# Redesigning a minibinder against a bacterial integrase

Our target was an integrase from a Limisphaerales bacterium, possibly a single domain of it.

Target sequence: MAKGEIGWTRKTADGKRVFVYVHMVGGNWKFYFRKSRNERWTRLETPPLEDWIELYHCMQKLVARKRAEPATLVKLRKRILELFPDAEI

Starting binder: HSAKDLSPEIQAMLRRAFKINYDQMLDMRKDGEMTPSQAGAFMRHNVREEYDQVIELGVFRGAQRAFVRTLKEILADGPEGEQFRQHEDLFQ

The two are predicted to dock like this:
Amino acid sequence: MAKGEIGWTRKTADGKRVFVYVHMVGGNWKFYFRKSRNERWTRLETPPLEDWIELYHCMQKLVARKRAEPATLVKLRKRILELFPDAEI
Amino acid sequence: HSAKDLSPEIQAMLRRAFKINYDQMLDMRKDGEMTPSQAGAFMRHNVREEYDQVIELGVFRGAQRAFVRTLKEILADGPEGEQFRQHEDLFQ
């Protein structure tokens, strides 16, 4: 996913901000998080649905800007539903 | 103006951003968590974003070339200089 550098911020349940970074290697989406720009990224081994949905929204924007293929969205949606069958996406 | 005209604090911030992300990029490459093409993307995303944050605070207003030159000058005499030169084209 050379065009698909994807990252965002979100808040944890205790109100603190985390940064999230995502890329795909070998067909697998790998998520990372860190609490400040002054530290290394930590692997997010089991990303919550919230992060998968944000990735999907980021990919929608990339596809709309012709920076990613529509087929990638189809594959991503399928992956999300495999992990979270009740997700509404 | 030279990158050395930036305050020592700003220079340290940019050097730290390069070092932290470069070291992690190498580890992720070694561990199979990142492809070679993704290494460049990772460095651009994580080092350029810090540069843009710092420069937006009014020190530099940079085209890509100013960013690369600033890093090159800041890193030149430290151990990070060789690391930057090996990856300089990925920041272009």

All structures and effects on binding were computed, not measured.

## Methionine 28 to histidine, phenylalanine 42 to alanine

Per the predictions, this first pair of swaps appeared to compromise binding severely. In the starting binder, Met28 on helix 1 lay against target Tyr32, and Phe42 on helix 2 against target Tyr21 and Trp41. The variant could not be placed reliably, perhaps because both swaps withdrew nonpolar surface from those rings.

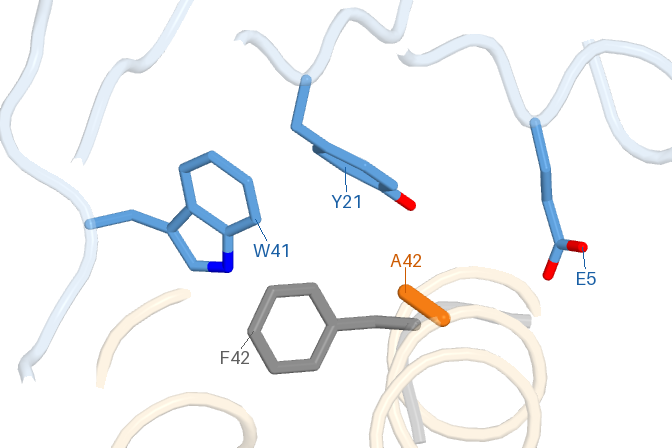
Phenylalanine 42 to alanine, overlaid on the earlier pose, with the old side chain gray, the new one orange, and target Glu5, Tyr21 and Trp41 blue. These views use one predicted model apiece and draw its polar contacts as dashes; the text follows the consensus of the predictions, so the two can differ.

## Glutamine 24 to tryptophan, glycine 32 to isoleucine, phenylalanine 42 to arginine

Predicted affinity following these swaps, with the starting binder as reference, decreased sharply. Binder Gln24 had touched target Arg40 and Trp41 and hydrogen-bonded to the latter's backbone, while loop residue Gly32 only grazed the target. No dependable pose emerged, so added bulk and a charge among aromatic rings were both suspects.

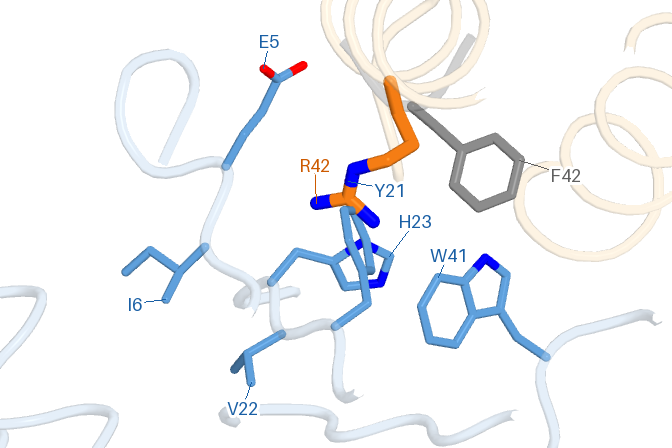
Phenylalanine 42 to arginine, overlaid on the earlier pose, near target Tyr21, His23 and Trp41.

## Glutamine 38 to phenylalanine

The model suggested that this swap left affinity far higher than before. On binder helix 2, Gln38 had met target His23 and hydrogen-bonded to the backbone of Met24. The new ring lay against target Lys3 and Gly4 instead, and binder His45 and Glu49 gained contact with target Trp41, so the benefit may have come from how the whole helix sat. This became the running best.

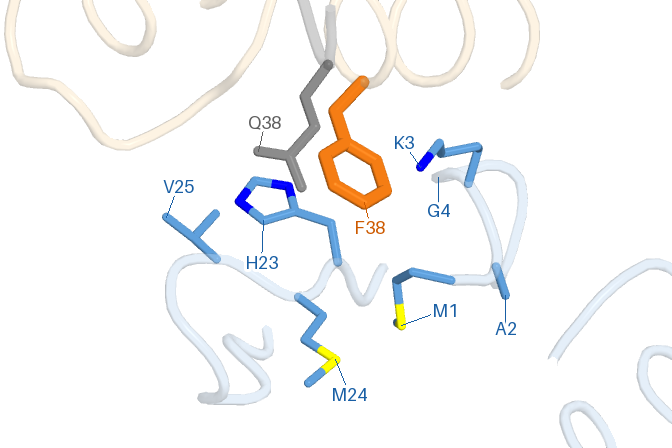
Glutamine 38 to phenylalanine, with target Lys3, Gly4, His23 and Met24.

## Alanine 17 to glutamate, glutamate 49 to methionine

When these swaps were introduced, the computed verdict for binding was improvement. Binder position 49, on helix 2, gave up a salt bridge to target Arg34, but methionine nestled among target Phe19, Arg34, Arg37 and Trp41. Rings and arginine stems plausibly suited a flexible, nonpolar chain, though binder Glu17 also reached target Arg37 and could have contributed. Both swaps were carried forward.

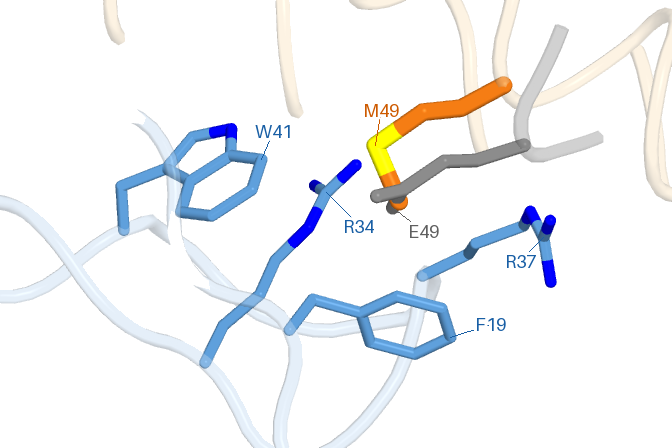
Glutamate 49 to methionine, with target Phe19, Arg34, Arg37 and Trp41.

## Arginine 16 to glutamate, alanine 41 to threonine, phenylalanine 42 to methionine

When the binder took on these three, the predicted result was a large loss of binding. Its position 16 lost a hydrogen bond to target Asn38, and Met42 kept target Trp41 but let go of Tyr21. The pose shifted, and new contacts, including binder Thr41 against target Glu5 and Tyr21, evidently did not compensate.

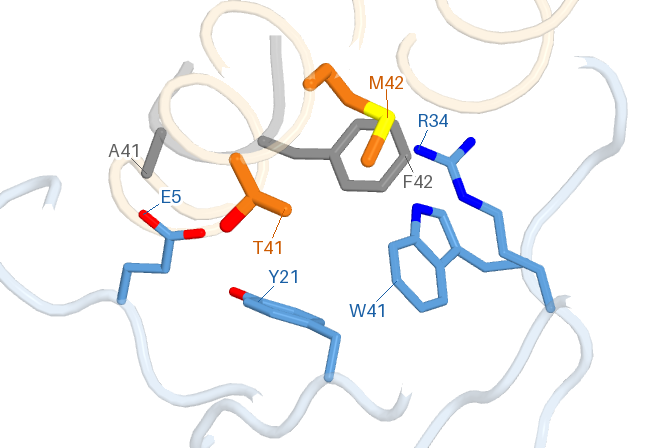
Alanine 41 to threonine and phenylalanine 42 to methionine near target Glu5, Tyr21 and Trp41, with the old binder overlaid on the new pose.

## Asparagine 21 to aspartate, phenylalanine 38 to glutamine

Per the model, this pair probably lowered affinity a great deal. Binder position 21 traded a hydrogen bond with target Arg34 for salt bridges to Arg34 and Arg37. Binder Phe38 by now rested on target His23; glutamine kept that contact and regained the bond to Met24. These contacts hardly explained the drop, although binder Arg44 lost its salt bridge to target Glu5.

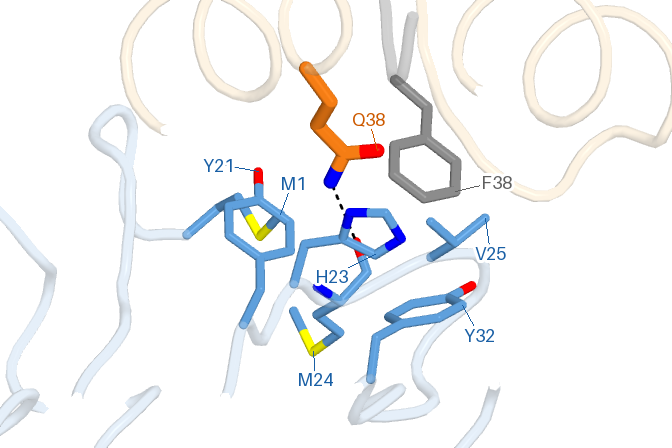
Phenylalanine 38 to glutamine, with target His23 and Met24.

## Methionine 28 to asparagine, histidine 45 to arginine, aspartate 52 to glycine

In the calculations, these swaps appeared to compromise binding badly, and no trustworthy pose was found. Binder Met28 and His45 had leaned on target Tyr32 and Tyr21, respectively, and that packing may have suffered. Binder Asp52 had scarcely reached the target, but glycine there could have loosened helix 2.

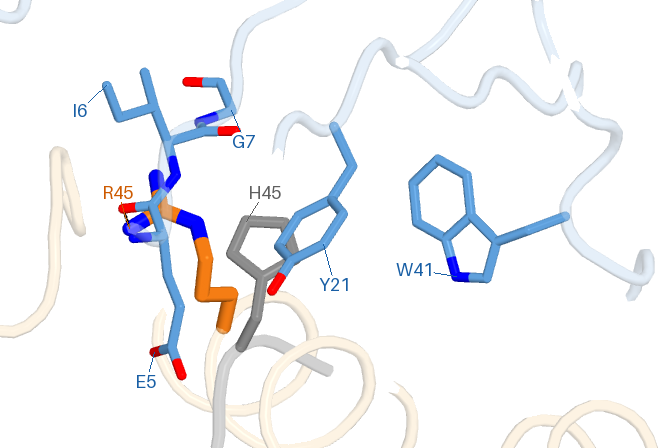
Histidine 45 to arginine, with target Glu5, Tyr21 and Trp41.

## Methionine 28 to leucine

Modelled affinity after this swap, relative to the running best, was about maintained. Leucine only brushed target Tyr32, where methionine had packed, suggesting that close contact was dispensable, at least with a nonpolar replacement. The running best kept methionine.

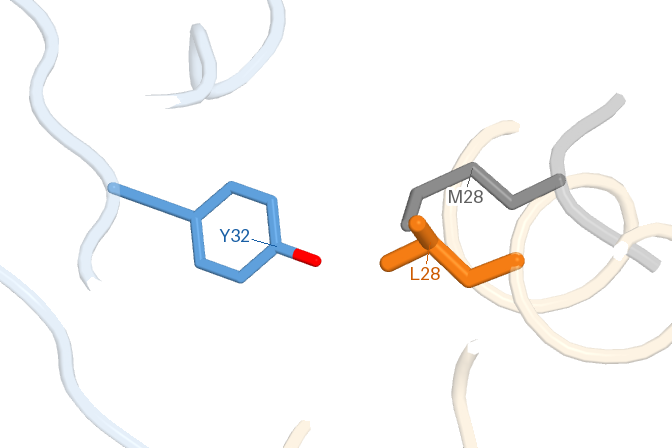
Methionine 28 to leucine, beside target Tyr32.

## Arginine 16 to glutamine, histidine 45 to isoleucine, glutamate 50 to glutamine

The model suggested that this variant left affinity lower than before. Binder Ile45 touched target Glu5 and Ile6 as well as Tyr21, and position 50 remained peripheral. However, binder Gln16 lacked the hydrogen bond to target Asn38, and binder Met49 lost its packing against target Arg34 and Arg37. Either loss might have mattered.

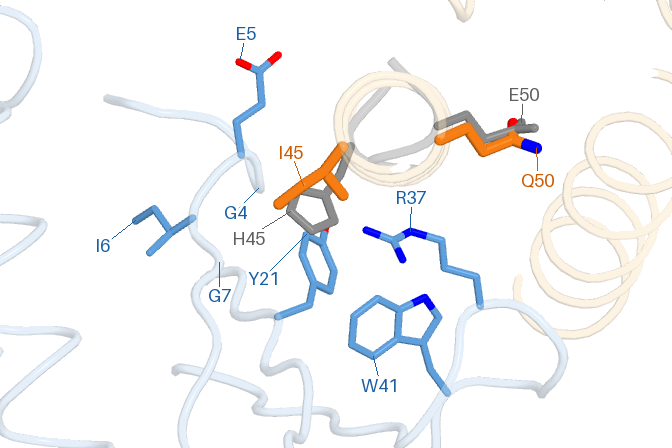
Histidine 45 to isoleucine and glutamate 50 to glutamine, with target Glu5, Ile6, Tyr21 and Arg37.

## Glutamine 24 to phenylalanine, arginine 48 to tyrosine, methionine 49 to tryptophan

With these aromatics introduced, the predicted verdict was severe impairment. Binder Arg48 had formed a salt bridge with target Glu5, which tyrosine could not replace. Binder Gln24 and Met49 had both adjoined target Trp41, where large rings may have been too bulky, but the pose was too uncertain to tell.

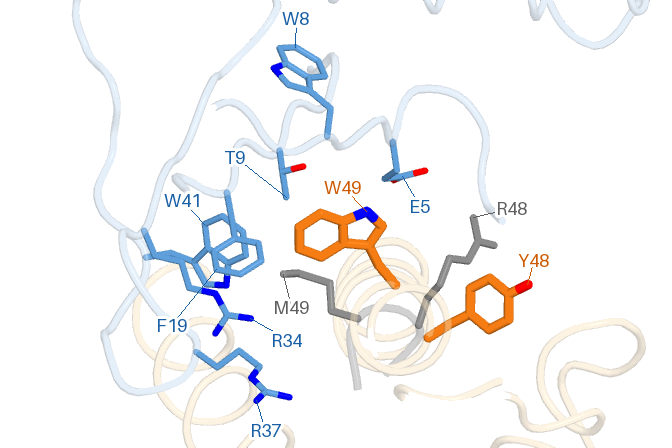
Methionine 49 to tryptophan and arginine 48 to tyrosine, with target Glu5, Phe19 and Trp41.

## Asparagine 21 to arginine, phenylalanine 42 to leucine

A binder taking on this pair was expected to lose much of its binding, and it found no convincing pose. Arginine would have put positive charge beside target Arg34, formerly the asparagine's hydrogen-bond partner. Leucine, though nonpolar, offered no ring to target Tyr21 and Trp41.

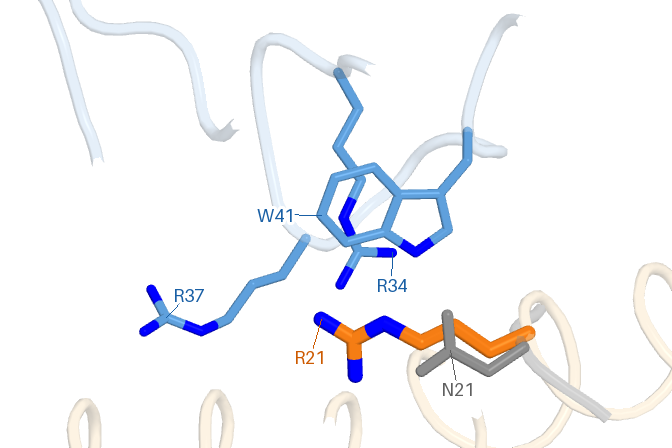
Asparagine 21 to arginine, overlaid on the earlier pose, near target Arg34, Arg37 and Trp41.

## Phenylalanine 42 to valine, histidine 45 to tryptophan, methionine 49 to leucine

Per the model, these swaps probably cut affinity steeply. They reshaped successive turns of binder helix 2 that had faced target Tyr21, Trp41 and Phe19, and the variant could not be positioned with confidence. Hydrophobic character alone was apparently insufficient along this stripe.

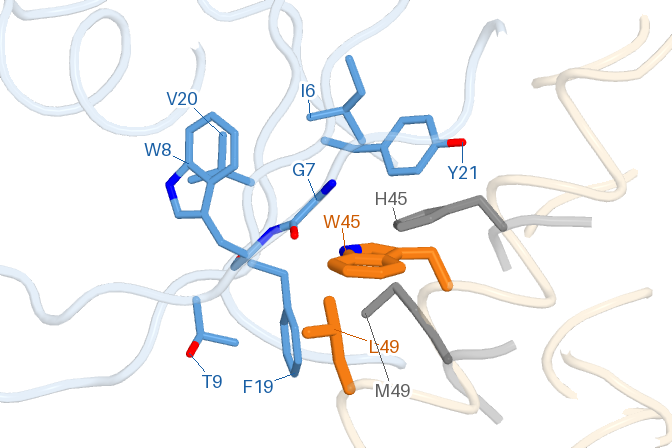
Histidine 45 to tryptophan and methionine 49 to leucine, with target Gly7, Phe19 and Tyr21.

## Glutamate 17 to phenylalanine, glutamine 24 to asparagine, methionine 49 to glutamate

Per the predictions, this combination appeared to damage binding heavily. Yet binder Phe17 touched target Arg37 and Asn38, and binder Asn24 kept glutamine's contacts. Binder Glu49 recovered its salt bridge to target Arg34 but lacked methionine's packing on Arg34 and Arg37. Binder Arg16 and Glu56 also lost polar links, so no single cause stood out.

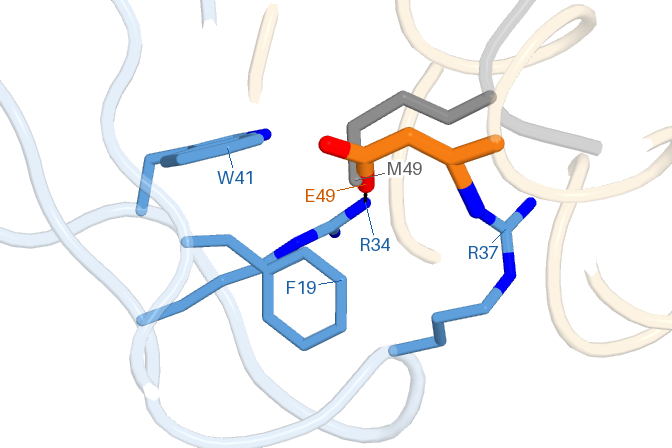
Methionine 49 to glutamate, with target Phe19, Arg34, Arg37 and Trp41.

## Isoleucine 20 to leucine, aspartate 52 to glutamate

Computed affinity following these swaps was essentially maintained. Binder Leu20 covered the same target loop as isoleucine, Asn38 through Arg40, and position 52 still only skimmed target Arg37. Similar chemistry seemed to do a similar job, and neither swap was kept.

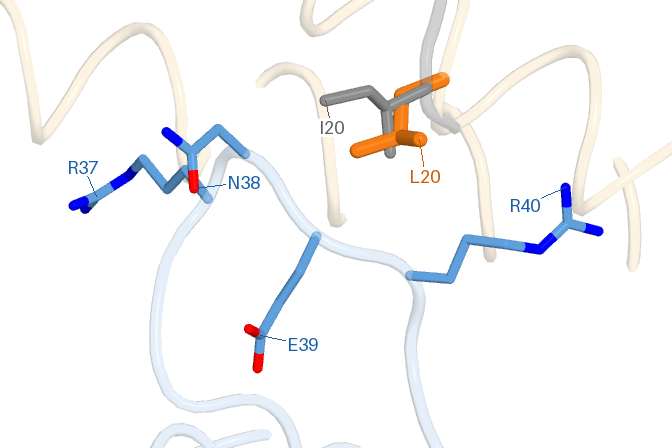
Isoleucine 20 to leucine, with target Asn38, Glu39 and Arg40.

## Glutamine 24 to asparagine

The model suggested that this swap alone left affinity lower than before. The shorter amide still hydrogen-bonded to the backbone of target Trp41 but no longer packed against that residue. Glutamine's extra carbon probably helped it do both.

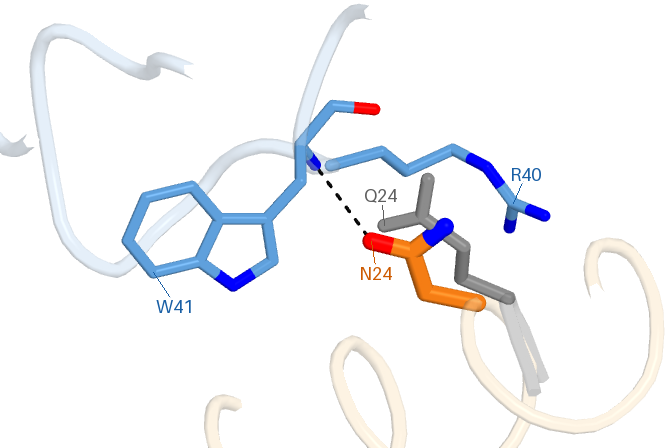
Glutamine 24 to asparagine, with target Arg40 and Trp41.

## Methionine 49 to alanine

With alanine introduced here, the computed verdict for binding was impairment. The binder's backbone still hydrogen-bonded to target Arg37, but packing against target Phe19, Arg34, Arg37 and Trp41 vanished. This lone swap pointed to a contribution from the methionine side chain itself.

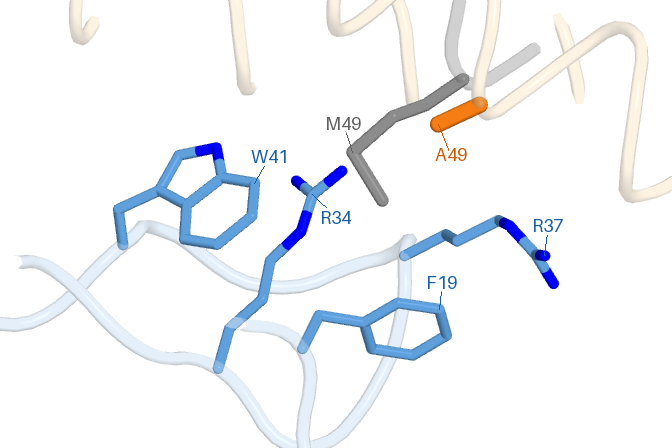
Methionine 49 to alanine, with target Phe19, Arg34, Arg37 and Trp41.

## Aspartate 23 to glutamate, phenylalanine 42 to tyrosine, arginine 44 to lysine

Once the binder took on these swaps, the result was a major predicted loss of binding, with no settled pose. Binder Asp23 had been marginal, and Arg44 had paired with target Glu5; both replacements preserved charge. Tyrosine's hydroxyl may have fitted poorly against target Tyr21 and Trp41, but it was never tested alone.

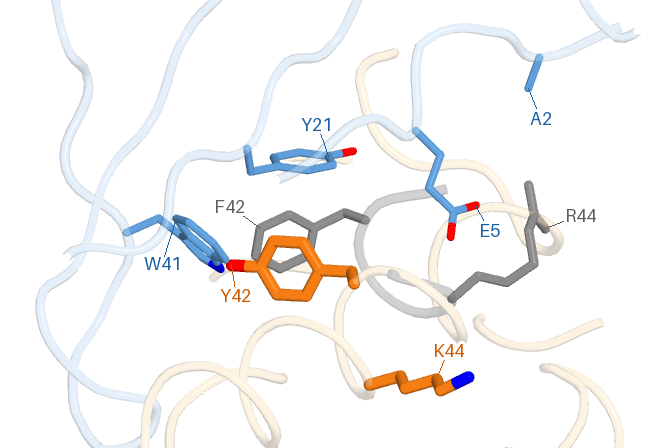
Phenylalanine 42 to tyrosine and arginine 44 to lysine, overlaid on the earlier pose, near target Glu5, Tyr21 and Trp41.

## Glutamate 17 to alanine, phenylalanine 38 to glutamine, glutamate 50 to glutamine

Per the model, this trio probably boosted affinity. Binder Gln38 regained its hydrogen bond to the backbone of target Met24, while binder Ala17 and Gln50 made little contact. Removing two acids near target Arg37 may have freed it for the salt bridge it regained with binder Glu56.

This became the running best. Since Gln38 was acceptable here, suspicion for its earlier poor showing fell on the accompanying Asp21, though the other swaps could have masked a cost.

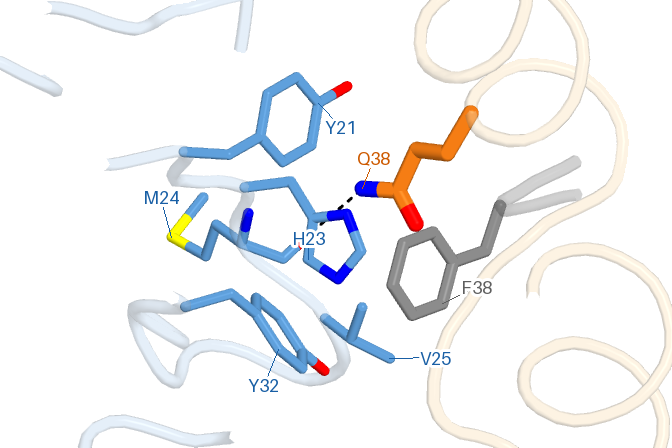
Phenylalanine 38 to glutamine, with target Tyr21, His23, Met24 and Tyr32.

## Alanine 17 to leucine, arginine 44 to isoleucine, glutamate 56 to phenylalanine

In the calculations, these swaps appeared to compromise binding. Binder Leu17 gained packing against target Arg37 and Asn38, but position 44 lost its salt bridge to target Glu5, and position 56 those to target Arg17 and Arg37. The charge pairs were plausibly worth more than the added packing, and the variant was dropped.

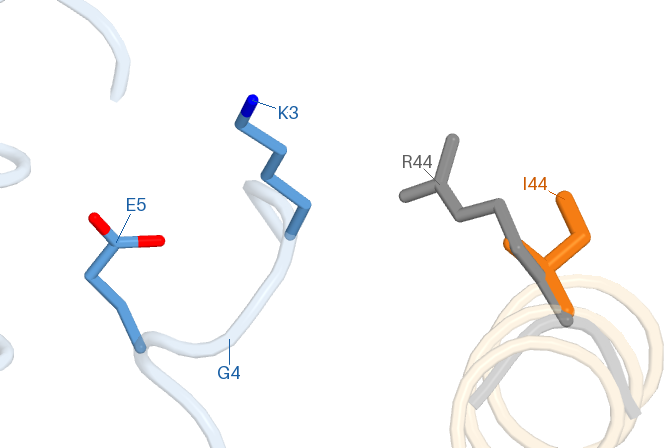
Arginine 44 to isoleucine, with target Lys3, Gly4 and Glu5.

## What this target wanted from a binder

The best design overall was the variant that restored binder Ala17 and Gln38 and added Gln50.

Final binder: HSAKDLSPEIQAMLRRAFKINYDQMLDMRKDGEMTPSQAGAFMRHNVRMQYDQVIELGVFRGAQRAFVRTLKEILADGPEGEQFRQHEDLFQ

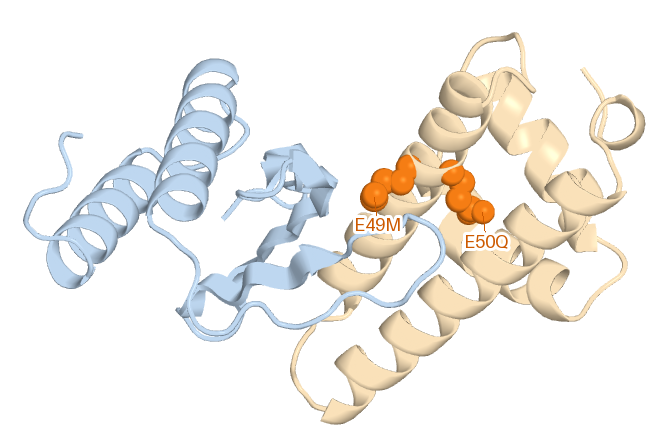
The final complex, with the target pale blue, the binder pale orange and side chains differing from the start as orange spheres.

Its predicted binding was far better than the starting design's, with just two net swaps: glutamate 49 to methionine and glutamate 50 to glutamine. The latter was never isolated. Phe38 had helped greatly early on and was later shed, so its value may have depended on context.

The predictions favored a binder built around target Tyr21 and Trp41: phenylalanine at 42 against both, flexible nonpolar methionine at 49 reaching target Phe19 and the nearby arginines, and glutamine at 24, long enough to pack and hydrogen-bond. Every variant replacing binder Phe42 fared far worse, though each carried other swaps.

Less directly, they favored keeping the binder's neutral Asn21, its His45, its Arg44 and Arg48 opposite target Glu5, and its Glu56 opposite target Arg17 and Arg37. Leucine was tolerated at binder positions 20 and 28. They argued against shortening 24 or 49 and, on the evidence of combined swaps, against charge at 21, bulky rings at 24, 45 or 49, and trading salt bridges for nonpolar side chains.